A binder to this site on a DUF3247 family protein from Xanthomonadaceae has to meet mixed chemistry. Exposed leucines lie beside glutamines, an aspartate and stretches of accessible backbone, so covering the nonpolar surface also means accommodating groups that need hydrogen-bond partners. All structures and binding outcomes here are computed predictions, and none is measured.

The target sequence is: MSKYADAVHTDPETIAALQAWLPHLPEQAQVLVLLDDGTQVSGTVSVRPTLQTFRDHHEHEGINGVLRLDDLLDPAQQHYIWLDRIREVQPLAPAS

The starting binder, a nanobody, is: QVQLQESGGGLVQAGGSLRLSCTYSGQTSNIYSMGWFRQAPGKERETVATINFNDGSTQYADAVKGRFTISRDNAKDTVYLEMNSLKPEDTAVYYCASLTIDSSFYADINWGQGTQVTVSS

Modelled complex:
Amino acid sequence: MSKYADAVHTDPETIAALQAWLPHLPEQAQVLVLLDDGTQVSGTVSVRPTLQTFRDHHEHEGINGVLRLDDLLDPAQQHYIWLDRIREVQPLAPAS
Amino acid sequence: QVQLQESGGGLVQAGGSLRLSCTYSGQTSNIYSMGWFRQAPGKERETVATINFNDGSTQYADAVKGRFTISRDNAKDTVYLEMNSLKPEDTAVYYCASLTIDSSFYADINWGQGTQVTVSS
């Protein structure tokens, strides 16, 4: 069964932009992520995301990736974010 | 800083109801989410319910689904936990907590002092 995404990417410049997020998302990082629709999601990166091949709903193959965040207040709650939806990744620091 | 003040705990018979209140004050524009947690003697503190201040979404522990409701009253700067159909195993100290993210991107969790809930058979 092929993995499906709402969007996939084949353009090298877009794929490079997706790849550029990965150093900002190391395992255990606490981040605030701004999405392209203006919403914000905060959490701890559970595993560093990877770029993978997906099919869109028209069966075109391309690249995307999924970021999983564990919620900061309730770590049993998880958020799943497509890498191409990310507008900004802001590292968070714990209050001293 | 955000300050939290809990109230509404007490002694109640099994099958009964309580409403806990958590009034928040201070730099409340920084609050991203709030929740209720509980800790019984000899046990780890556990999540009961959370509410996201951005979209209003809620989450509940399996043990309380259908019996407890978290809600927010923006006019009163208060988050509630309505607890119905209480059981002896709900006996615990209940804590309110807030997740704040300030303009310098410091994240912090602020805790209330706790309020005792005791459910007798």
């Amino acid at each position: 069964m092929s993995k499906y995404a709402d969007a996939v990417h084949t353009d090298p410049e877009t794929i490079a932009a997706l790849q550029a997020w990965l150093p900002h998302l190391p395992e255990q990082a606490q981040v605030l992520v701004l999405l392209d629709d203006g919403t914000q999601v905060s959490g701890t990166v559970s595993v560093r995301p990877t770029l993978q091949t997906f099919r869109d709903h028209h069966e075109h193959e391309g690249i995307n990736g999924v970021l999983r965040l564990d919620d900061l207040l309730d770590p049993a709650q998880q958020h799943y974010i497509w890498l191409d939806r990310i507008r900004e990744v802001q590292p968070l620091a714990p209050a001293s | 800083q955000v300050q939290l003040q809990e109230s509404g705990g007490g002694l109640v018979q099994a099958g009964g109801s309580l409403r806990l209140s958590c009034t928040y004050s201070g730099q409340t524009s920084n609050i991203y989410s709030m929740g209720w947690f509980r800790q019984a003697p000899g046990k780890e503190r556990e999540t009961v319910a959370t509410i996201n201040f951005n979209d209003g979404s809620t989450q509940y522990a399996d043990a309380v689904k259908g019996r407890f409701t978290i809600s927010r009253d923006n006019a009163k700067d208060t988050v509630y936990l309505e607890m119905n159909s209480l059981k002896p195993e709900d006996t615990a100290v209940y804590y309110c907590a807030s997740l704040t993210i300030d303009s310098s991107f410091y994240a912090d969790i602020n805790w209330g002092q706790g309020t005792q809930v005791t459910v007798s058979s």

Numbering runs sequentially along each chain, without an antibody scheme. Initially, the binder's CDR3 lies across target Leu32, Leu72, Leu73 and Leu92, while its CDR1 and CDR2 reach target Ser42 and Gln77, respectively. From the framework, Phe37 rests on target Leu73 and Thr47 hydrogen-bonds to target Asp74. Each trial alters the working design, the best binder predicted so far, and is compared with it.

## Trial 1: S33L, F105L and A107G

Binder Ser33 grazes target Leu73, and Phe105 packs against target Leu32, Gln90 and Leu92. The backbones of Phe105 and Ala107 pair with target Ala93. With S33L, F105L and A107G together, predicted affinity decreases sharply. The variant cannot be placed reliably on the target, so contacts cannot show which substitution is responsible.

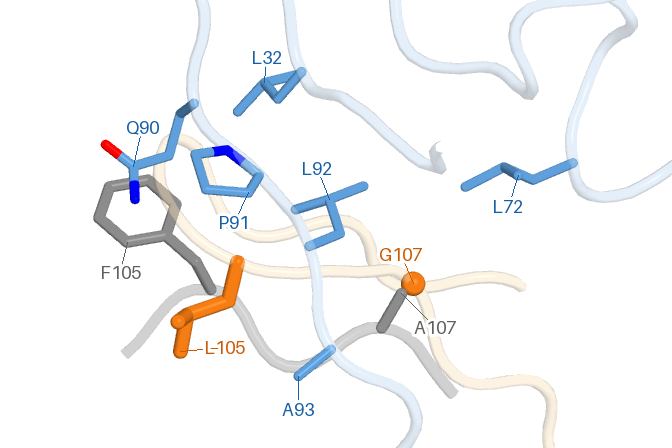
F105L and A107G are overlaid on the earlier pose near target Leu32, Gln90, Leu92 and Ala93, with old side chains gray, new ones orange and target residues blue. These views use one predicted model apiece and draw its polar contacts as dashes; the text follows the consensus of the predictions, so the two can differ.

## Trial 2: F105V

F105V alone replaces the ring lying on target Leu32, Gln90 and Leu92. The variant is a far poorer predicted binder. Valine keeps the backbone bond to target Ala93 but loses the packing, probably because it is too short. A new contact between binder Ile101 and target Leu32 does not compensate.

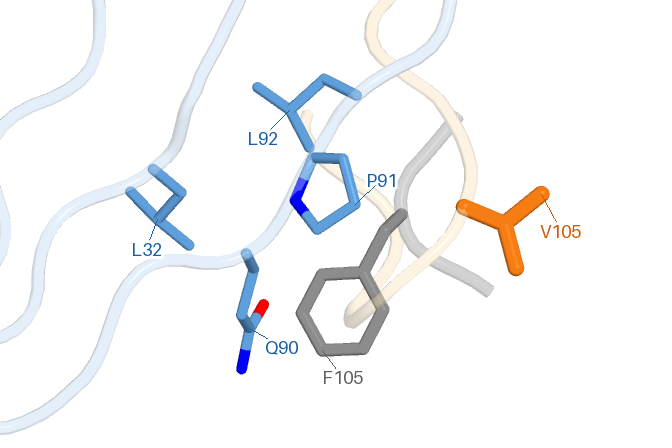
F105V is shown beside target Leu32, Gln90, Pro91 and Leu92.

## Trial 3: Q59H, L99M and I101L

Binder Gln59 touches target Gln77, Leu99 covers target Leu72 and Leu73, and Ile101 meets target Leu92. Combining Q59H, L99M and I101L is expected to hurt greatly. Those contacts persist and Leu101 adds target Leu32, but the binder shifts position. Altered side-chain shapes may disturb the fit, though no single substitution can be blamed.

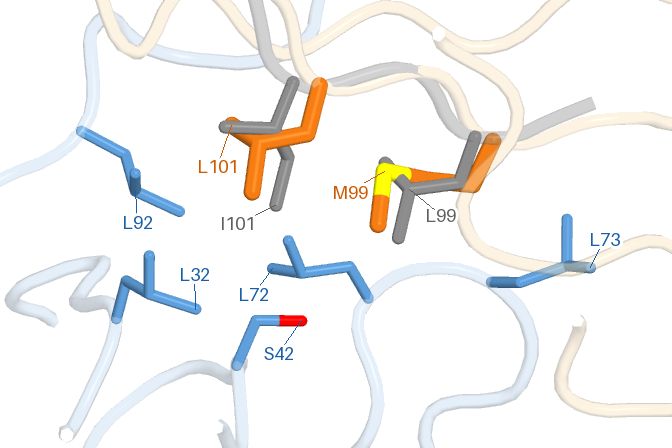
L99M and I101L appear with target Leu32, Leu72, Leu73 and Leu92.

## Trial 4: F105R

F105R exchanges the ring on target Leu32, Gln90 and Leu92 for a long, charged side chain. The predicted effect is negative. Arginine reaches the same residues and adds a hydrogen bond to Gln90, but its flexible chain probably covers the leucines less well than a flat, nonpolar ring.

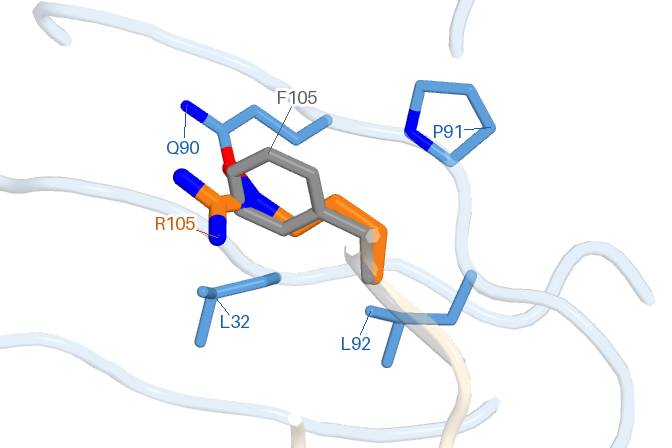
F105R is drawn against target Leu32, Gln90, Pro91 and Leu92.

## Trial 5: N30S, S33A and F105K

Binder Asn30 has no steady partner, Ser33 skims target Leu73, and Phe105 covers target Leu32, Gln90 and Leu92. With N30S, S33A and F105K, the nanobody is predicted to bind much worse. Lysine hydrogen-bonds to Gln90 but packs only against Leu92, while contacts at the other positions are unchanged. Losing the ring is a plausible cause, although it is not isolated here.

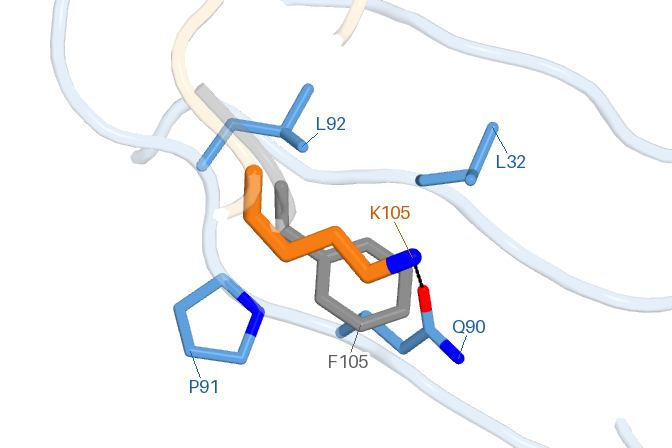
F105K is shown near target Leu32, Gln90, Pro91 and Leu92.

## Trial 6: A97S, I101V and D108N

In CDR3, Ala97 brushes target Leu73, Ile101 rests on target Leu92, and Asp108 makes no lasting contact. Under A97S, I101V and D108N, predicted affinity decreases. Serine and valine keep the earlier contacts, and asparagine just reaches target Ala95, so the contacts do not explain the loss.

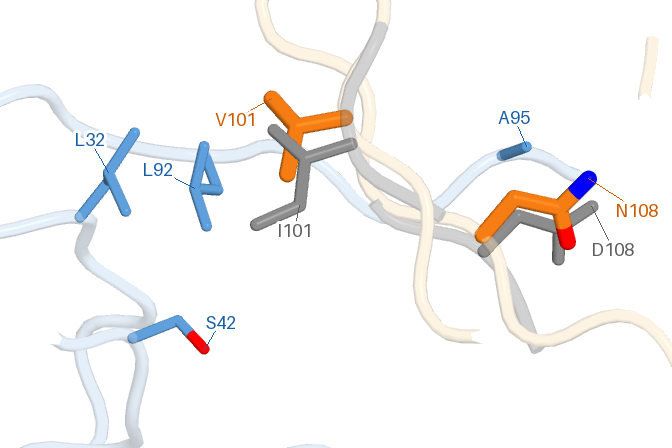
I101V and D108N appear with target Leu32, Ser42, Leu92 and Ala95.

## Trial 7: I109A

I109A trims a CDR3 side chain that packs against target Leu73. The predicted effect is strongly negative. Alanine makes no steady contact, suggesting that this position needs enough nonpolar bulk to help bury the leucine.

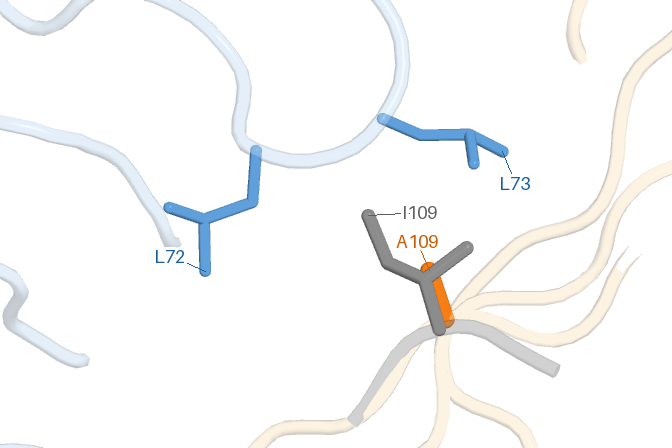
I109A is shown beside target Leu72 and Leu73.

## Trial 8: Q59N

Q59N shortens the CDR2 side chain touching target Gln77 by one methylene. Predicted affinity increases, and this variant replaces the starting sequence as the working design. Asparagine still packs against Gln77. The shorter amide may fit more comfortably, but the contacts reveal no clear cause.

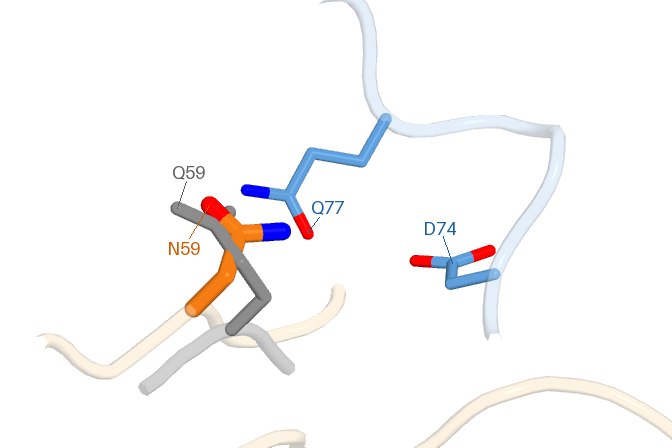
Q59N is drawn with target Asp74 and Gln77.

## Trial 9: F105R with Asn59

With binder Asn59 in place, F105R again replaces the ring on target Leu32, Gln90 and Leu92. The result is a poorer predicted binder. Arginine hydrogen-bonds to Gln90 but loses Leu32. Binder Asn54 and Ala107 gain bonds to the target backbone at Gln40 and Ala95, respectively, yet added polar contacts apparently cannot make up for the ring.

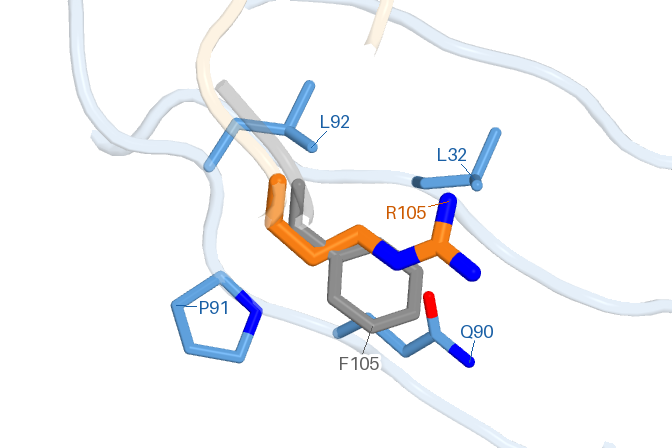
F105R appears among target Leu32, Gln90, Pro91 and Leu92.

## Trial 10: D55G, Y106R and A107P

In the working design, Asp55 has no steady partner, Tyr106 lies on target Ala93, and Ala107 now packs against target Leu92. Together, D55G, Y106R and A107P are expected to help, and all are carried forward.

Gly55 grazes target Thr39, and Pro107 stays on Leu92. Arg106 runs along target Ala93, Ala95 and Ser96 and hydrogen-bonds to the backbone of target Pro94. Elsewhere, binder Thr50 bonds to target Gln77 and binder Asn54 engages target Thr39 and Gln40, while Phe105 loses target Leu32. Proline may stiffen CDR3 and glycine may let CDR2 settle closer, but the credit belongs to the set.

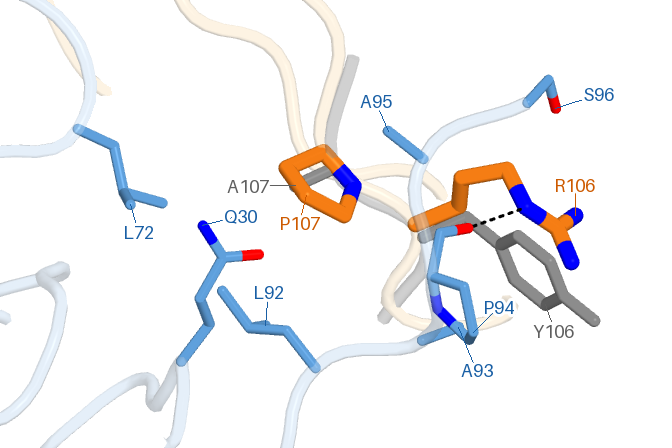
Y106R and A107P are shown with target Gln30, Leu72 and Leu92 through Ser96.

## Trial 11: Y32Q

Y32Q replaces a CDR1 ring that initially bonded to the target backbone at Gln40 and Ser42 but now rests on target Leu32. Predicted affinity is essentially unchanged, and tyrosine stays. Glutamine only brushes target Leu32 and Gln40, which suggests that the ring's packing contributes little here.

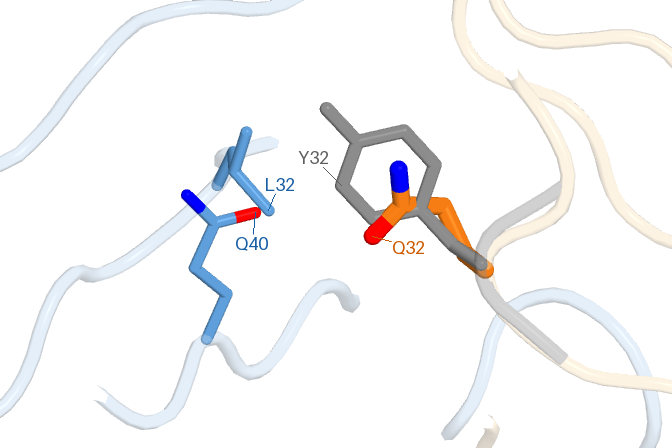
Y32Q is drawn beside target Leu32 and Gln40.

## Trial 12: S98W

S98W greatly enlarges a CDR3 residue in marginal contact with target Leu73. The variant is predicted to bind worse. Tryptophan finds no steady partner on the target, so its bulk may disturb the binder's own loop without adding useful packing.

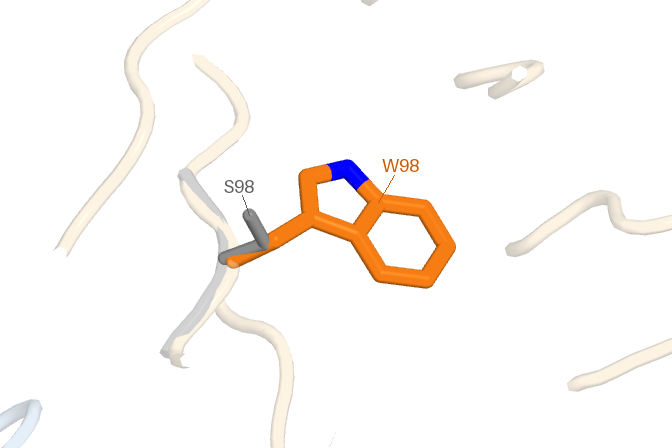
S98W is shown with no target residue close enough to draw.

## Trial 13: N54R

N54R alters a CDR2 residue that touches target Thr39 and hydrogen-bonds to the backbone of target Gln40. The predicted effect is positive, and Arg54 joins the working design. It packs against Gln40 and pairs with it backbone to backbone. Binder Asn52 also bonds to that backbone, while Arg106 loses target Ala95 and Ser96. The gain may owe more to better alignment with the target strand than to charge.

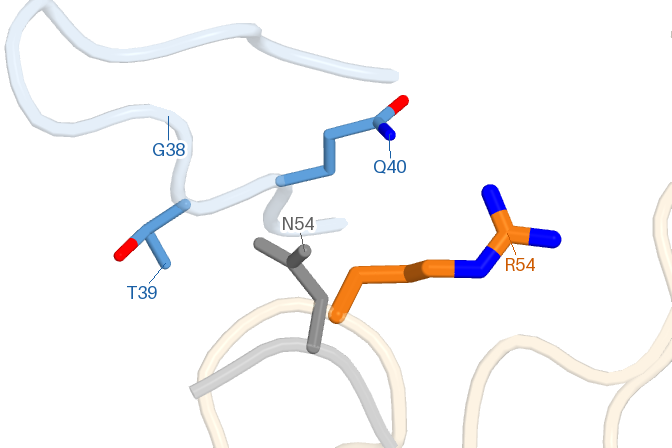
N54R appears alongside target Gly38, Thr39 and Gln40.

## Trial 14: T50H

T50H places a ring where binder Thr50 hydrogen-bonds to target Gln77. The predicted effect is about neutral, so threonine remains. Histidine preserves the bond and adds packing against target Leu73 and Asp74. The cost of burying polar groups may offset the extra contact.

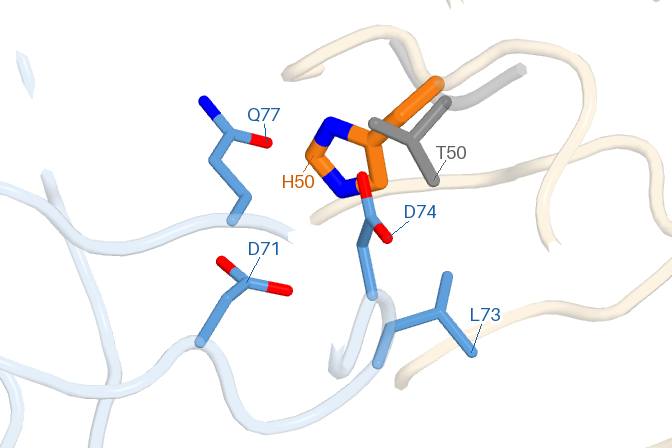
T50H is shown near target Asp71, Leu73, Asp74 and Gln77.

## Trial 15: G35M

G35M adds a long side chain where binder Gly35 lies just within reach of target Leu73. Predicted affinity decreases steeply, and no reliable bound arrangement emerges. Methionine probably occupies space that Leu73 needs.

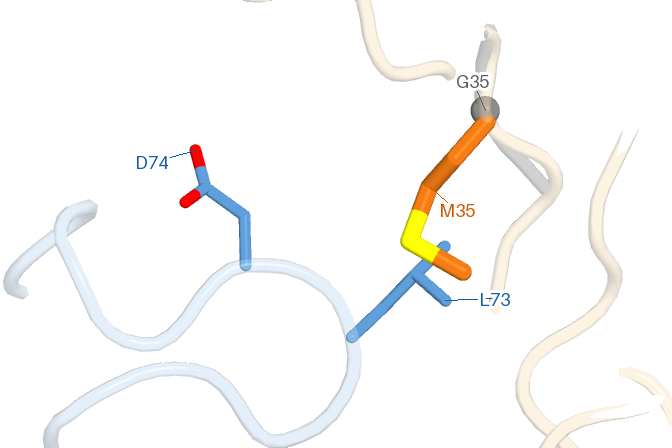
G35M is overlaid on the earlier pose beside target Leu73 and Asp74.

## Trial 16: F105V with Pro107 and Arg54

F105V now replaces a ring that packs against target Gln90 and Leu92. It is again expected to hurt greatly. Valine retains Leu92 and the backbone bond to target Ala93 but loses Gln90. Binder Asn52 and Arg54 release target Gln40, while binder Tyr32 regains its initial bonds, suggesting that the ring also helps position the other loops.

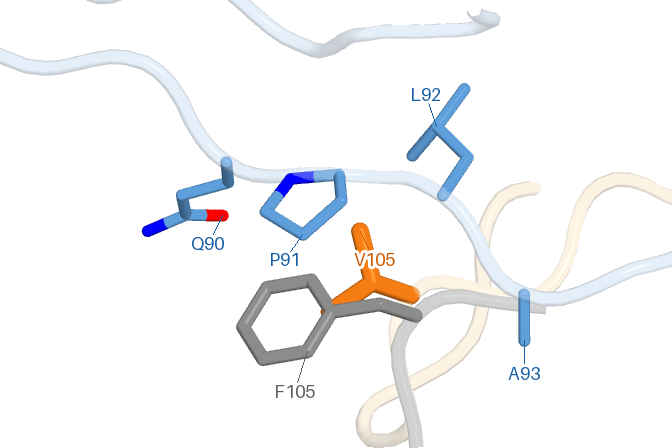
F105V is drawn with target Gln90, Pro91, Leu92 and Ala93.

## Trial 17: P107M

P107M swaps the rigid CDR3 residue on target Leu92 for a flexible one. The variant is a poorer predicted binder, and proline stays. Methionine adds packing against target Gln30 and Leu72 and backbone bonds to target Ala93 and Ala95. However, binder Thr50 and Asn52 lose their hydrogen bonds, and binder Tyr32 moves from target Leu32 to Ser42. The local gains seem to come at the expense of CDR2.

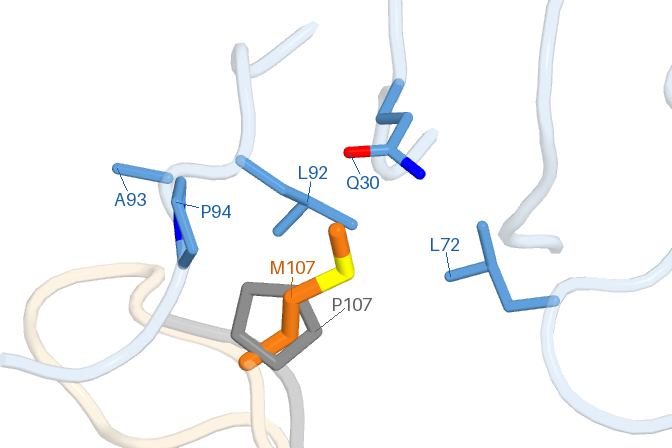
P107M appears with target Gln30, Leu72, Leu92, Ala93 and Pro94.

## What the target asks of a binder

The best design carries N54R, D55G, Q59N, Y106R and A107P. It is predicted to bind far better than the start, with a confidently modelled interface.

Its sequence is: QVQLQESGGGLVQAGGSLRLSCTYSGQTSNIYSMGWFRQAPGKERETVATINFRGGSTNYADAVKGRFTISRDNAKDTVYLEMNSLKPEDTAVYYCASLTIDSSFRPDINWGQGTQVTVSS

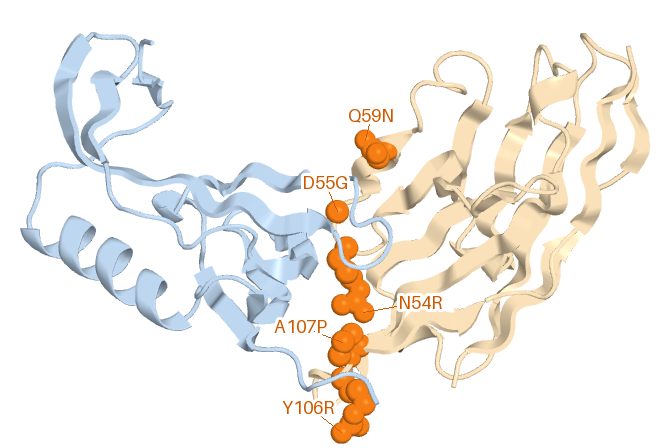
The whole complex shows the target in pale blue and the binder in pale orange, with side chains that differ from the start as orange spheres.

The predictions favor close nonpolar cover for the target's leucines. Binder Phe37, Leu99 and Ile109 surround target Leu73, while binder Ile101, Phe105 and Pro107 gather on target Leu92. The clearest preferences are an aromatic ring at 105, hydrophobic bulk at 109 and proline over methionine at 107.

Around this core, they favor polar partners: binder Thr47 for target Asp74, binder Thr50 and the short amide of Asn59 for target Gln77, and binder Asn52 and the Arg54 backbone for the backbone of target Gln40. Binder positions 32 and 50 tolerate some change. The predictions disfavor bulky residues at 35 and 98, short or charged ones at 105, and extra local contacts that pull CDR2 away from its partners.